A leucine on a strand of the target, a STAS domain-containing protein from Desulfovibrionaceae, lies where the framework and CDR2 of a designed nanobody come together. All structures and binding outcomes described here are computed predictions, and none is an experimental measurement.

Target sequence: MELTRLEQGGKPIYAVAGKCTVEHAATLRQSLLKAVSEQNVLTLDVSGVEEADITFLQLLLATALTLEQNGGSLRRHGTISPAALAAARVSGFARTPKLANFFSDED

Starting nanobody: EVQLVESGGGVVQPGGSLRLSCAASGFILSDHTSYWYRQAAGIERELIASISPKADPLYVKSVKGRFTISRDNSENTMYLQMNSLRAEDTGLYYCATLIREGGSPDGRKHWGQGTLVTVSS

Predicted structure:
Amino acid sequence: MELTRLEQGGKPIYAVAGKCTVEHAATLRQSLLKAVSEQNVLTLDVSGVEEADITFLQLLLATALTLEQNGGSLRRHGTISPAALAAARVSGFARTPKLANFFSDED
Amino acid sequence: EVQLVESGGGVVQPGGSLRLSCAASGFILSDHTSYWYRQAAGIERELIASISPKADPLYVKSVKGRFTISRDNSENTMYLQMNSLRAEDTGLYYCATLIREGGSPDGRKHWGQGTLVTVSS
Repeated sequence: MELTRLEQGGKPIYAVAGKCTVEHAATLRQSLLKAVSEQNVLTLDVSGVEEADITFLQLLLATALTLEQNGGSLRRHGTISPAALAAARVSGFARTPKLANFFSDED
Repeated sequence: EVQLVESGGGVVQPGGSLRLSCAASGFILSDHTSYWYRQAAGIERELIASISPKADPLYVKSVKGRFTISRDNSENTMYLQMNSLRAEDTGLYYCATLIREGGSPDGRKHWGQGTLVTVSS
């Protein structure tokens, strides 16, 4: 699992890649907390997620709530990998108000 | 059957340019997210650029404005145009594509063998 700060025309976009599962949750959580500390509007690219489980969705939800508490938001860049989309569907988190727009174009 | 083959590496002076190619076979490149990574000696492989089916390319800050990803869908080939090369750009350059494993939503990156870029005066 890796989280890389990339750019599109000077706008930061954080690419999440690899295994976003419970075994890597601590690393992913720490990386997301760092990204939140750097950005009030956090844009994630999840097209590189190879595997995911409910832990990934829980961390995305926690990230979205943290950003909104501080007046910001969580956004998505690009497509959703099949693994990330499957985890979102199984968990039901794609339908929550905080994440519905994040996952909407793969429905 | 899935293959990625990099080419175009070589020796170039600082300030020079190179164009890397990543020829894909066994799948349609434009349907997948693809990447350029580089690996300098003694350092972990680092993501430097990505391109996905529906979005503009992304770059790390250190190569933004100097490197450009593109694709030629008729040739099923991805490119990395590298301009204004610096000594710190020296390394093995890999292309990779995330491809779903059959019967599963899970995926795995498929990697090329790498092409060496050396920037030295």

Residues are numbered sequentially along each chain, without an antibody numbering scheme. That leucine is target Leu6, covered by binder Leu47, Leu58 and Val60. Next to it, target Glu7 forms a backbone hydrogen bond with binder Tyr59 and a salt bridge with binder Lys64. CDR3 meets a second patch, made of the target loop bearing Glu50 and Glu51 and the helix bearing Pro82, Ala83 and Ala86. Each mutant is built on and compared with the baseline, the best design up to that point.

## Mutant 1: position 107

Methionine in place of Gly107, in CDR3, is predicted to improve binding. The backbone hydrogen bond to target Glu50 remains, and the new side chain rests against target Glu50 and Pro82. It probably fills space that glycine leaves empty, outweighing losses elsewhere, such as the hydrogen bond from binder Tyr37 to target Glu2. This mutant becomes the baseline.

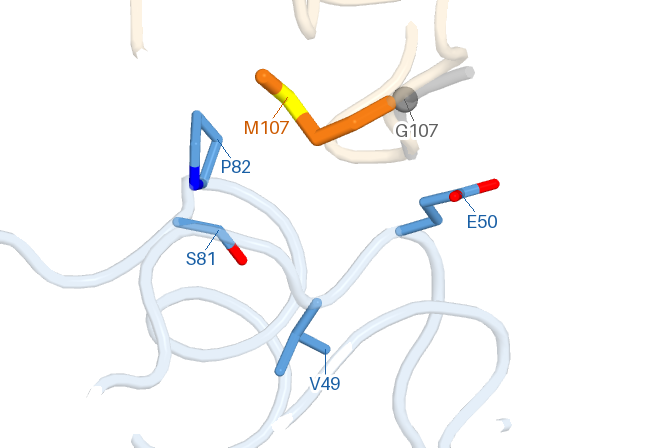
Methionine (orange) in place of binder Gly107 (gray), with target Val49, Glu50, Ser81 and Pro82 in blue. Dashes in these pictures mark polar contacts in a single prediction; only those that persist from model to model count as bonds in the text.

## Mutant 2: positions 58 and 59

Arginines in place of both Leu58 and Tyr59, in CDR2, are predicted to be severely damaging. Leu58 nestles among target Leu6, Gln8, Ile13 and His77. Arg58 gains hydrogen bonds and a salt bridge to target Asp45, but gives up Ile13. Although Arg59 keeps its backbone bond, the nanobody shifts and its Lys64 salt bridge breaks. Polar contacts seem a poor exchange for hydrophobic ones here, though either mutation could be responsible.

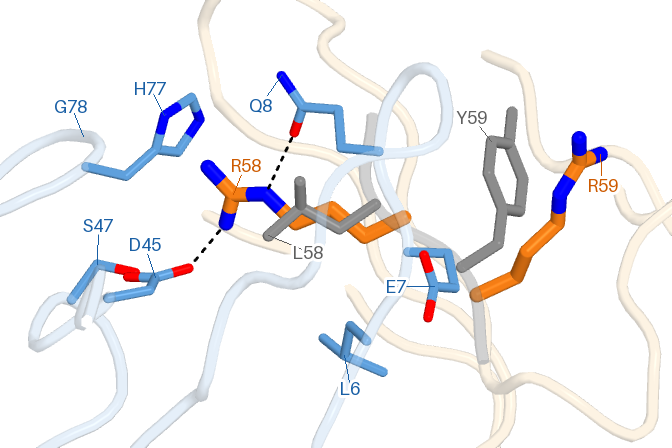
Arginines in place of binder Leu58 and Tyr59, with target Leu6, Glu7, Gln8, Asp45 and His77.

## Mutant 3: position 58

With phenylalanine in place of Leu58, the nanobody is a far poorer predicted binder. It can no longer be placed reliably on the target, so its contacts are unknown. Since phenylalanine is also hydrophobic, shape is the likely problem: a broad, rigid ring may not fit leucine's space beside target Leu6 and Ile13.

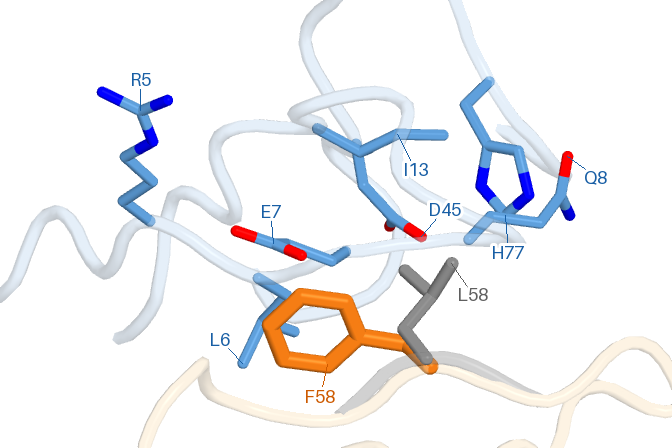
Phenylalanine in place of binder Leu58, overlaid on the baseline pose, with target Leu6, Gln8, Ile13 and His77.

## Mutant 4: position 57

Histidine in place of Pro57, in CDR2, is predicted to be advantageous and is carried forward. Both residues only graze target Glu7 and Gln8. Elsewhere, binder Tyr37 regains target Glu2 and binder Pro105 returns to target Pro82, while binder Leu58 leaves target His77. Direct contacts at position 57 do not explain the gain; removing proline's ring may let the neighbouring backbone settle better.

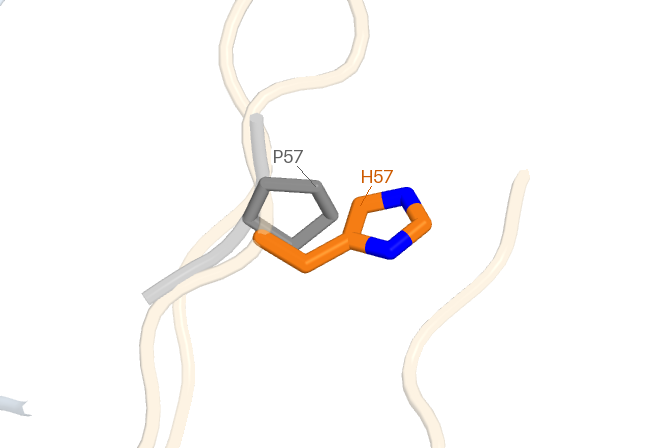
Histidine in place of binder Pro57, with no target residue near enough to draw.

## Mutant 5: positions 105 and 106

Arginine in place of Pro105, together with leucine in place of Asp106, is predicted to impair binding. In CDR3, Arg105 keeps the backbone bond to target Ala83 and the contact with Ala86, but loses proline's packing against Pro82. Leu106 still touches target Glu51, without aspartate's like charge. Lost packing or loop rigidity may outweigh that relief, but the two mutations cannot be separated.

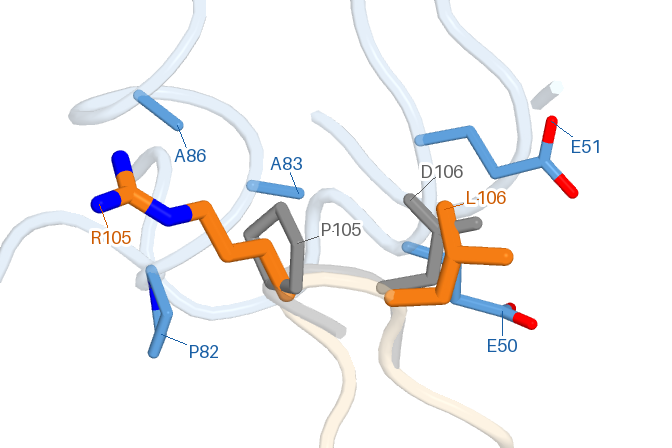
Arginine and leucine in place of binder Pro105 and Asp106, with target Glu51, Pro82, Ala83 and Ala86.

## Mutant 6: position 50

Tyrosine in place of Ser50, in CDR2, is predicted to be tolerated, without a gain. Serine hardly reaches target Leu6, whereas tyrosine lies against it and hydrogen-bonds to target Asp45 and Ser47. The cost of stripping water from these polar groups may cancel the benefit. The baseline keeps serine.

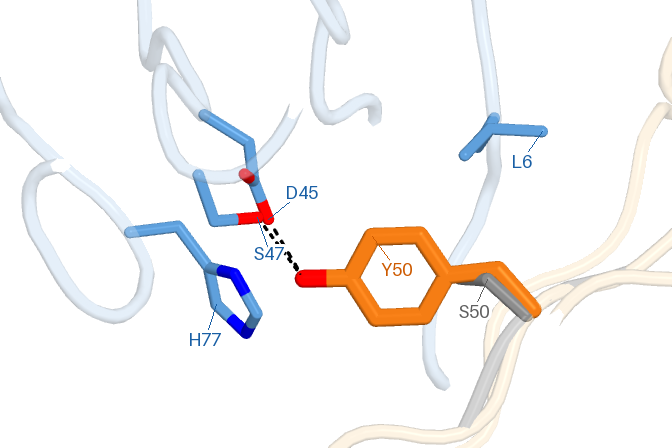
Tyrosine in place of binder Ser50, with target Leu6, Asp45, Ser47 and His77.

## Mutant 7: positions 98 and 108

Valine in place of Leu98 and threonine in place of Arg108, both in CDR3, leave predicted binding about level. The shorter valine loses leucine's packing against target Gly48 and Glu50, and position 108 stays peripheral. Binder Lys109 also loses its salt bridge to Glu50. New hydrogen bonds, from binder Thr33 to target Ser47 and binder Asp56 to target His77, may compensate. Neither mutation is kept.

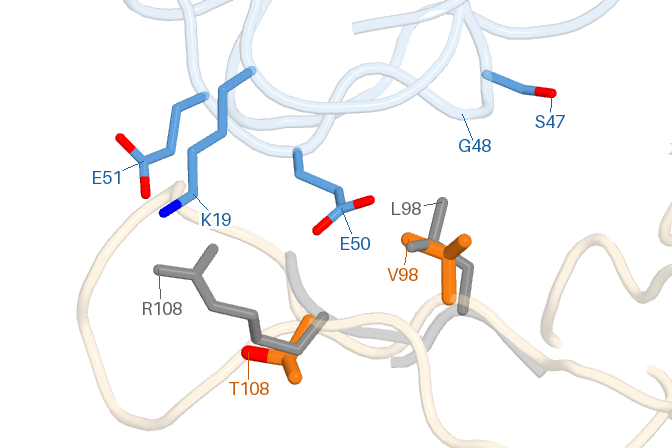
Valine and threonine in place of binder Leu98 and Arg108, with target Gly48, Glu50 and Glu51.

## Mutant 8: positions 54 and 100

Phenylalanine in place of Lys54, with glutamine in place of Arg100, is predicted to destabilize the complex greatly. No dependable bound arrangement emerges. In the baseline, CDR2's Lys54 has no lasting target contact, while CDR3's Arg100 leans on target Pro82. Losing that support is a plausible cause, although the new aromatic ring could also be responsible.

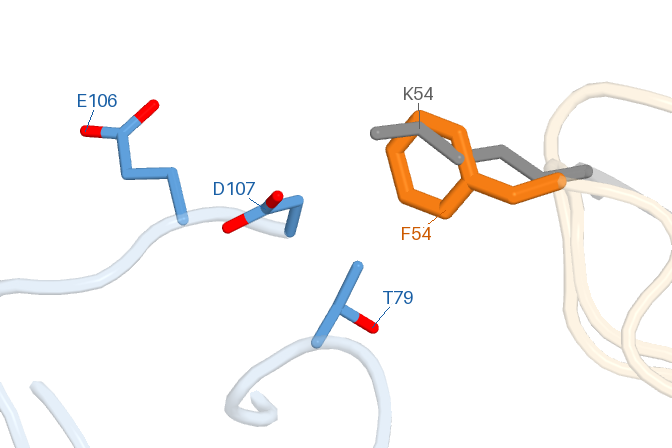
Phenylalanine in place of binder Lys54, with target Thr79, Glu106 and Asp107.

## Mutant 9: positions 98 and 107

Threonine in place of Leu98 plus histidine in place of Met107 gives a much poorer predicted binder, whose position on the target is uncertain. In the baseline, both CDR3 side chains lie against target Glu50, with leucine also reaching Gly48 and methionine Pro82. Making both more polar probably removes too much nonpolar packing from this patch.

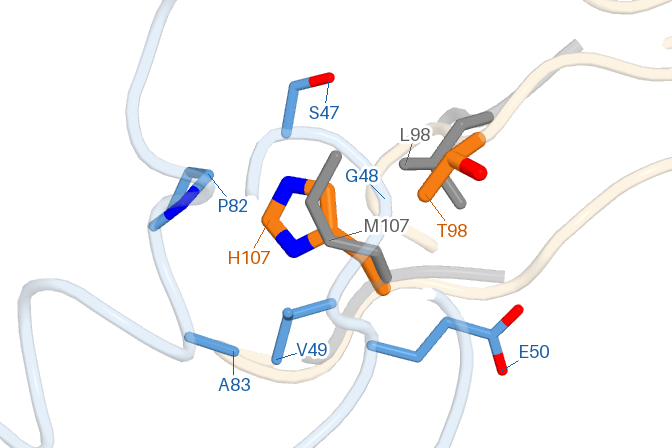
Threonine and histidine in place of binder Leu98 and Met107, with target Gly48, Glu50 and Pro82.

## Mutant 10: positions 106 and 108

Lysine in place of Asp106 and threonine in place of Arg108 are together predicted to be neutral, and the baseline stands. Lys106 turns a like-charge pairing with target Glu51 into a salt bridge, while Thr108, like arginine, only brushes target Glu50. The better charge match brings no evident reward in this combination.

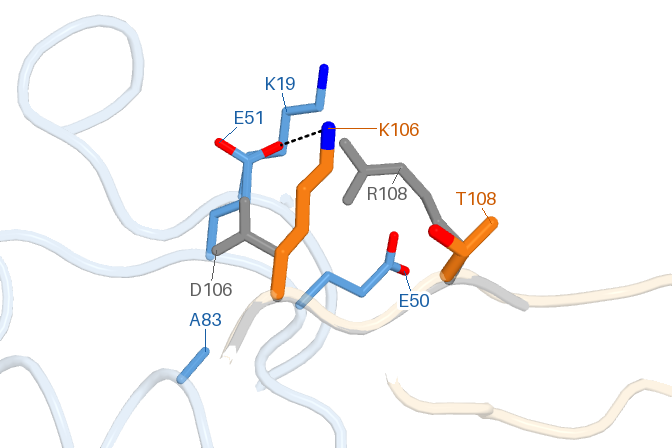
Lysine and threonine in place of binder Asp106 and Arg108, with target Lys19, Glu50, Glu51 and Ala83.

## Mutant 11: position 106

On its own, lysine in place of Asp106 again makes little difference to predicted binding and is not retained. The salt bridge to target Glu51 forms as before, so binder Thr108 is unlikely to be masking a gain in the previous mutant. Water may screen these charges, making both repulsion and attraction weak.

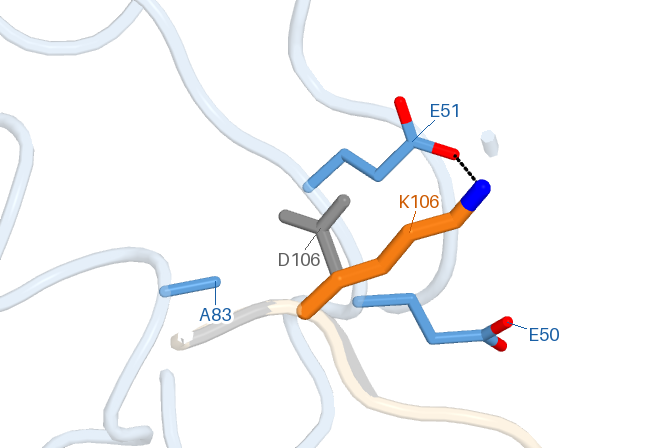
Lysine in place of binder Asp106, with target Glu50, Glu51 and Ala83.

## Mutant 12: position 59

Arginine in place of Tyr59 is predicted to be damaging. The backbone bond to target Glu7 survives, but binder Lys64 stops packing against that glutamate, and added CDR2 contacts with target Gln8 and His77 do not make up the loss. Tyrosine may help position Lys64. The penalty is smaller than in mutant 2, suggesting that Arg58 adds harm there, although the baselines differ.

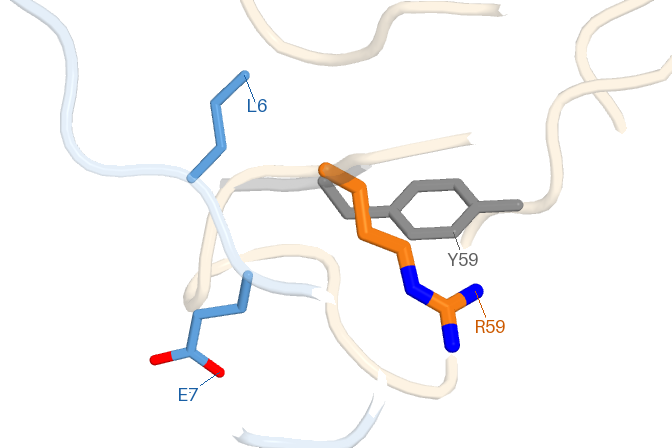
Arginine in place of binder Tyr59, with target Leu6 and Glu7.

## Mutant 13: position 57

Asparagine in place of His57 is predicted to be tolerated, leaving the baseline unchanged. It skims target Glu7 and Gln8 as histidine does, and new hydrogen bonds from binder Asp56 to target Gln8 and His77 bring no clear benefit. This fits the idea that the absence of proline matters more than histidine itself.

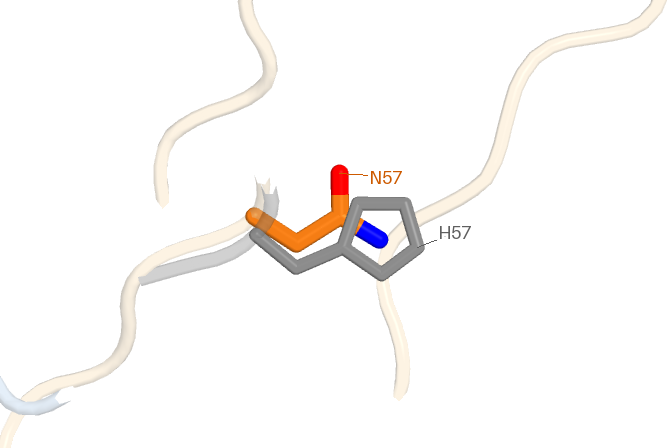
Asparagine in place of binder His57, with no target residue close enough to show.

## Mutant 14: position 108

Predicted binding holds steady with histidine in place of Arg108. Arginine makes only glancing contact with target Glu50, and histidine is similarly marginal beside Glu50 and Glu51. Despite these acidic neighbours, a full positive charge appears unnecessary here. Arginine stays in the baseline.

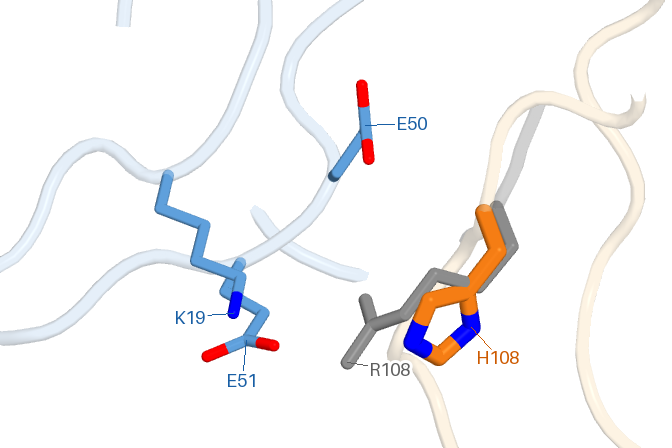
Histidine in place of binder Arg108, with target Lys19, Glu50 and Glu51.

## Mutant 15: position 108

Lysine in place of Arg108 yields a comparable predicted binder and is not adopted. It preserves the charge and the faint contact with target Glu50, while binder Asp56 gains a hydrogen bond to target Gln8. Taken with threonine and histidine, this suggests that side chain 108 contributes little.

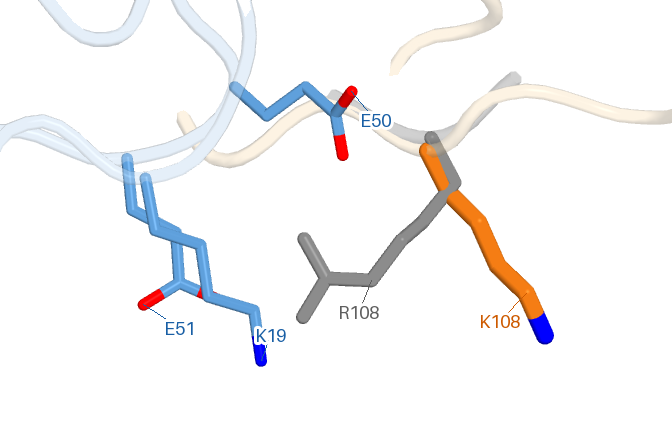
Lysine in place of binder Arg108, with target Lys19, Glu50 and Glu51.

## Mutant 16: position 54

Asparagine in place of Lys54 is predicted to be neutral, so lysine remains. Neither holds a consistent target contact, though binder Asp56 again bonds to target Gln8 and His77. Lysine thus seems dispensable, which points toward the loss of binder Arg100 in mutant 8 without clearing the bulkier phenylalanine.

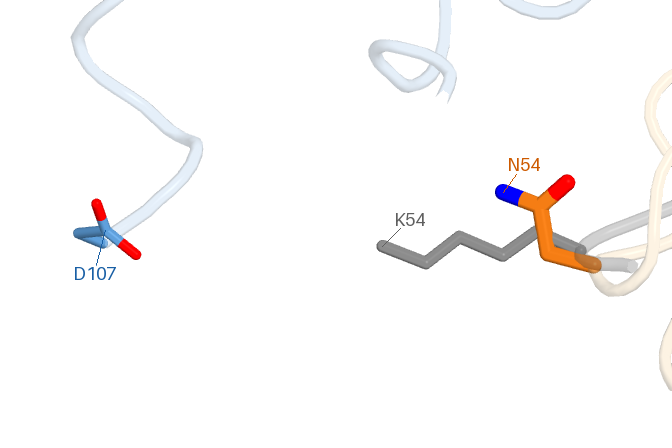
Asparagine in place of binder Lys54, with target Asp107.

## Mutant 17: positions 50 and 57

Methionine in place of Ser50, combined with alanine in place of His57, is predicted to stabilize the complex, and both enter the baseline. Met50 settles against target Leu6, which serine scarcely reaches, and binder Leu58 recovers target His77. Ala57 remains at the fringe of target Glu7 and Gln8. Flexible methionine may cover Leu6 without the polar burial that tyrosine brings, but neither mutation is tested alone.

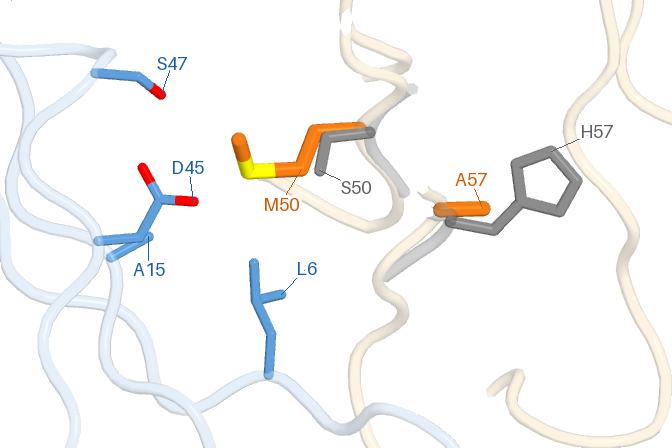
Methionine and alanine in place of binder Ser50 and His57, with target Leu6, Ala15, Asp45 and Ser47.

## What the target asks of a binder

Mutant 17 is the best design overall and a far better predicted binder than the start, from which it differs by Met50, Ala57 and Met107.

Final sequence: EVQLVESGGGVVQPGGSLRLSCAASGFILSDHTSYWYRQAAGIERELIAMISPKADALYVKSVKGRFTISRDNSENTMYLQMNSLRAEDTGLYYCATLIREGGSPDMRKHWGQGTLVTVSS

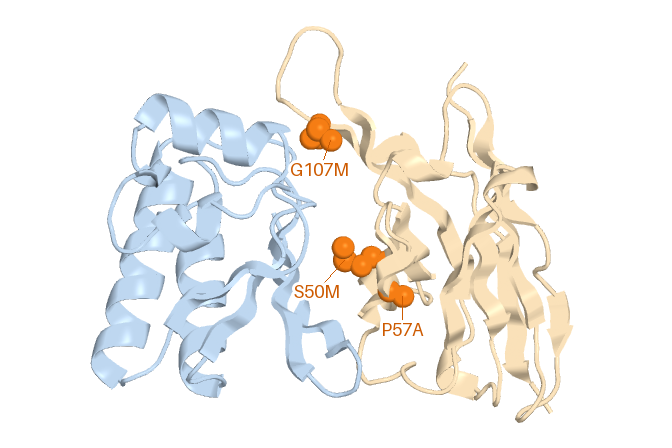
The final complex, with the target pale blue, the binder pale orange and the side chains that differ from the start as orange spheres.

Around target Leu6, the predictions favor aliphatic side chains: binder Leu58, with Met50 and the unvaried Leu47 and Val60 alongside. They also favor Tyr59 beside target Glu7, with Lys64 supplying a salt bridge, and a residue other than proline at binder position 57. Across target Glu50 and Pro82, they favor a long nonpolar side chain such as binder Met107. Paired mutations suggest, less firmly, keeping binder Arg100, Pro105 and an aliphatic residue at 98.

The changes to avoid in the binder, on these predictions, are phenylalanine and probably arginine at 58, arginine at 59, and polar residues at 98 and 107 together. Charge changes at 106 and 108 offer little, and extra hydrogen bonds or salt bridges alone are a poor guide to predicted affinity. Well-fitted nonpolar packing beside the existing backbone hydrogen bonds appears to count for more.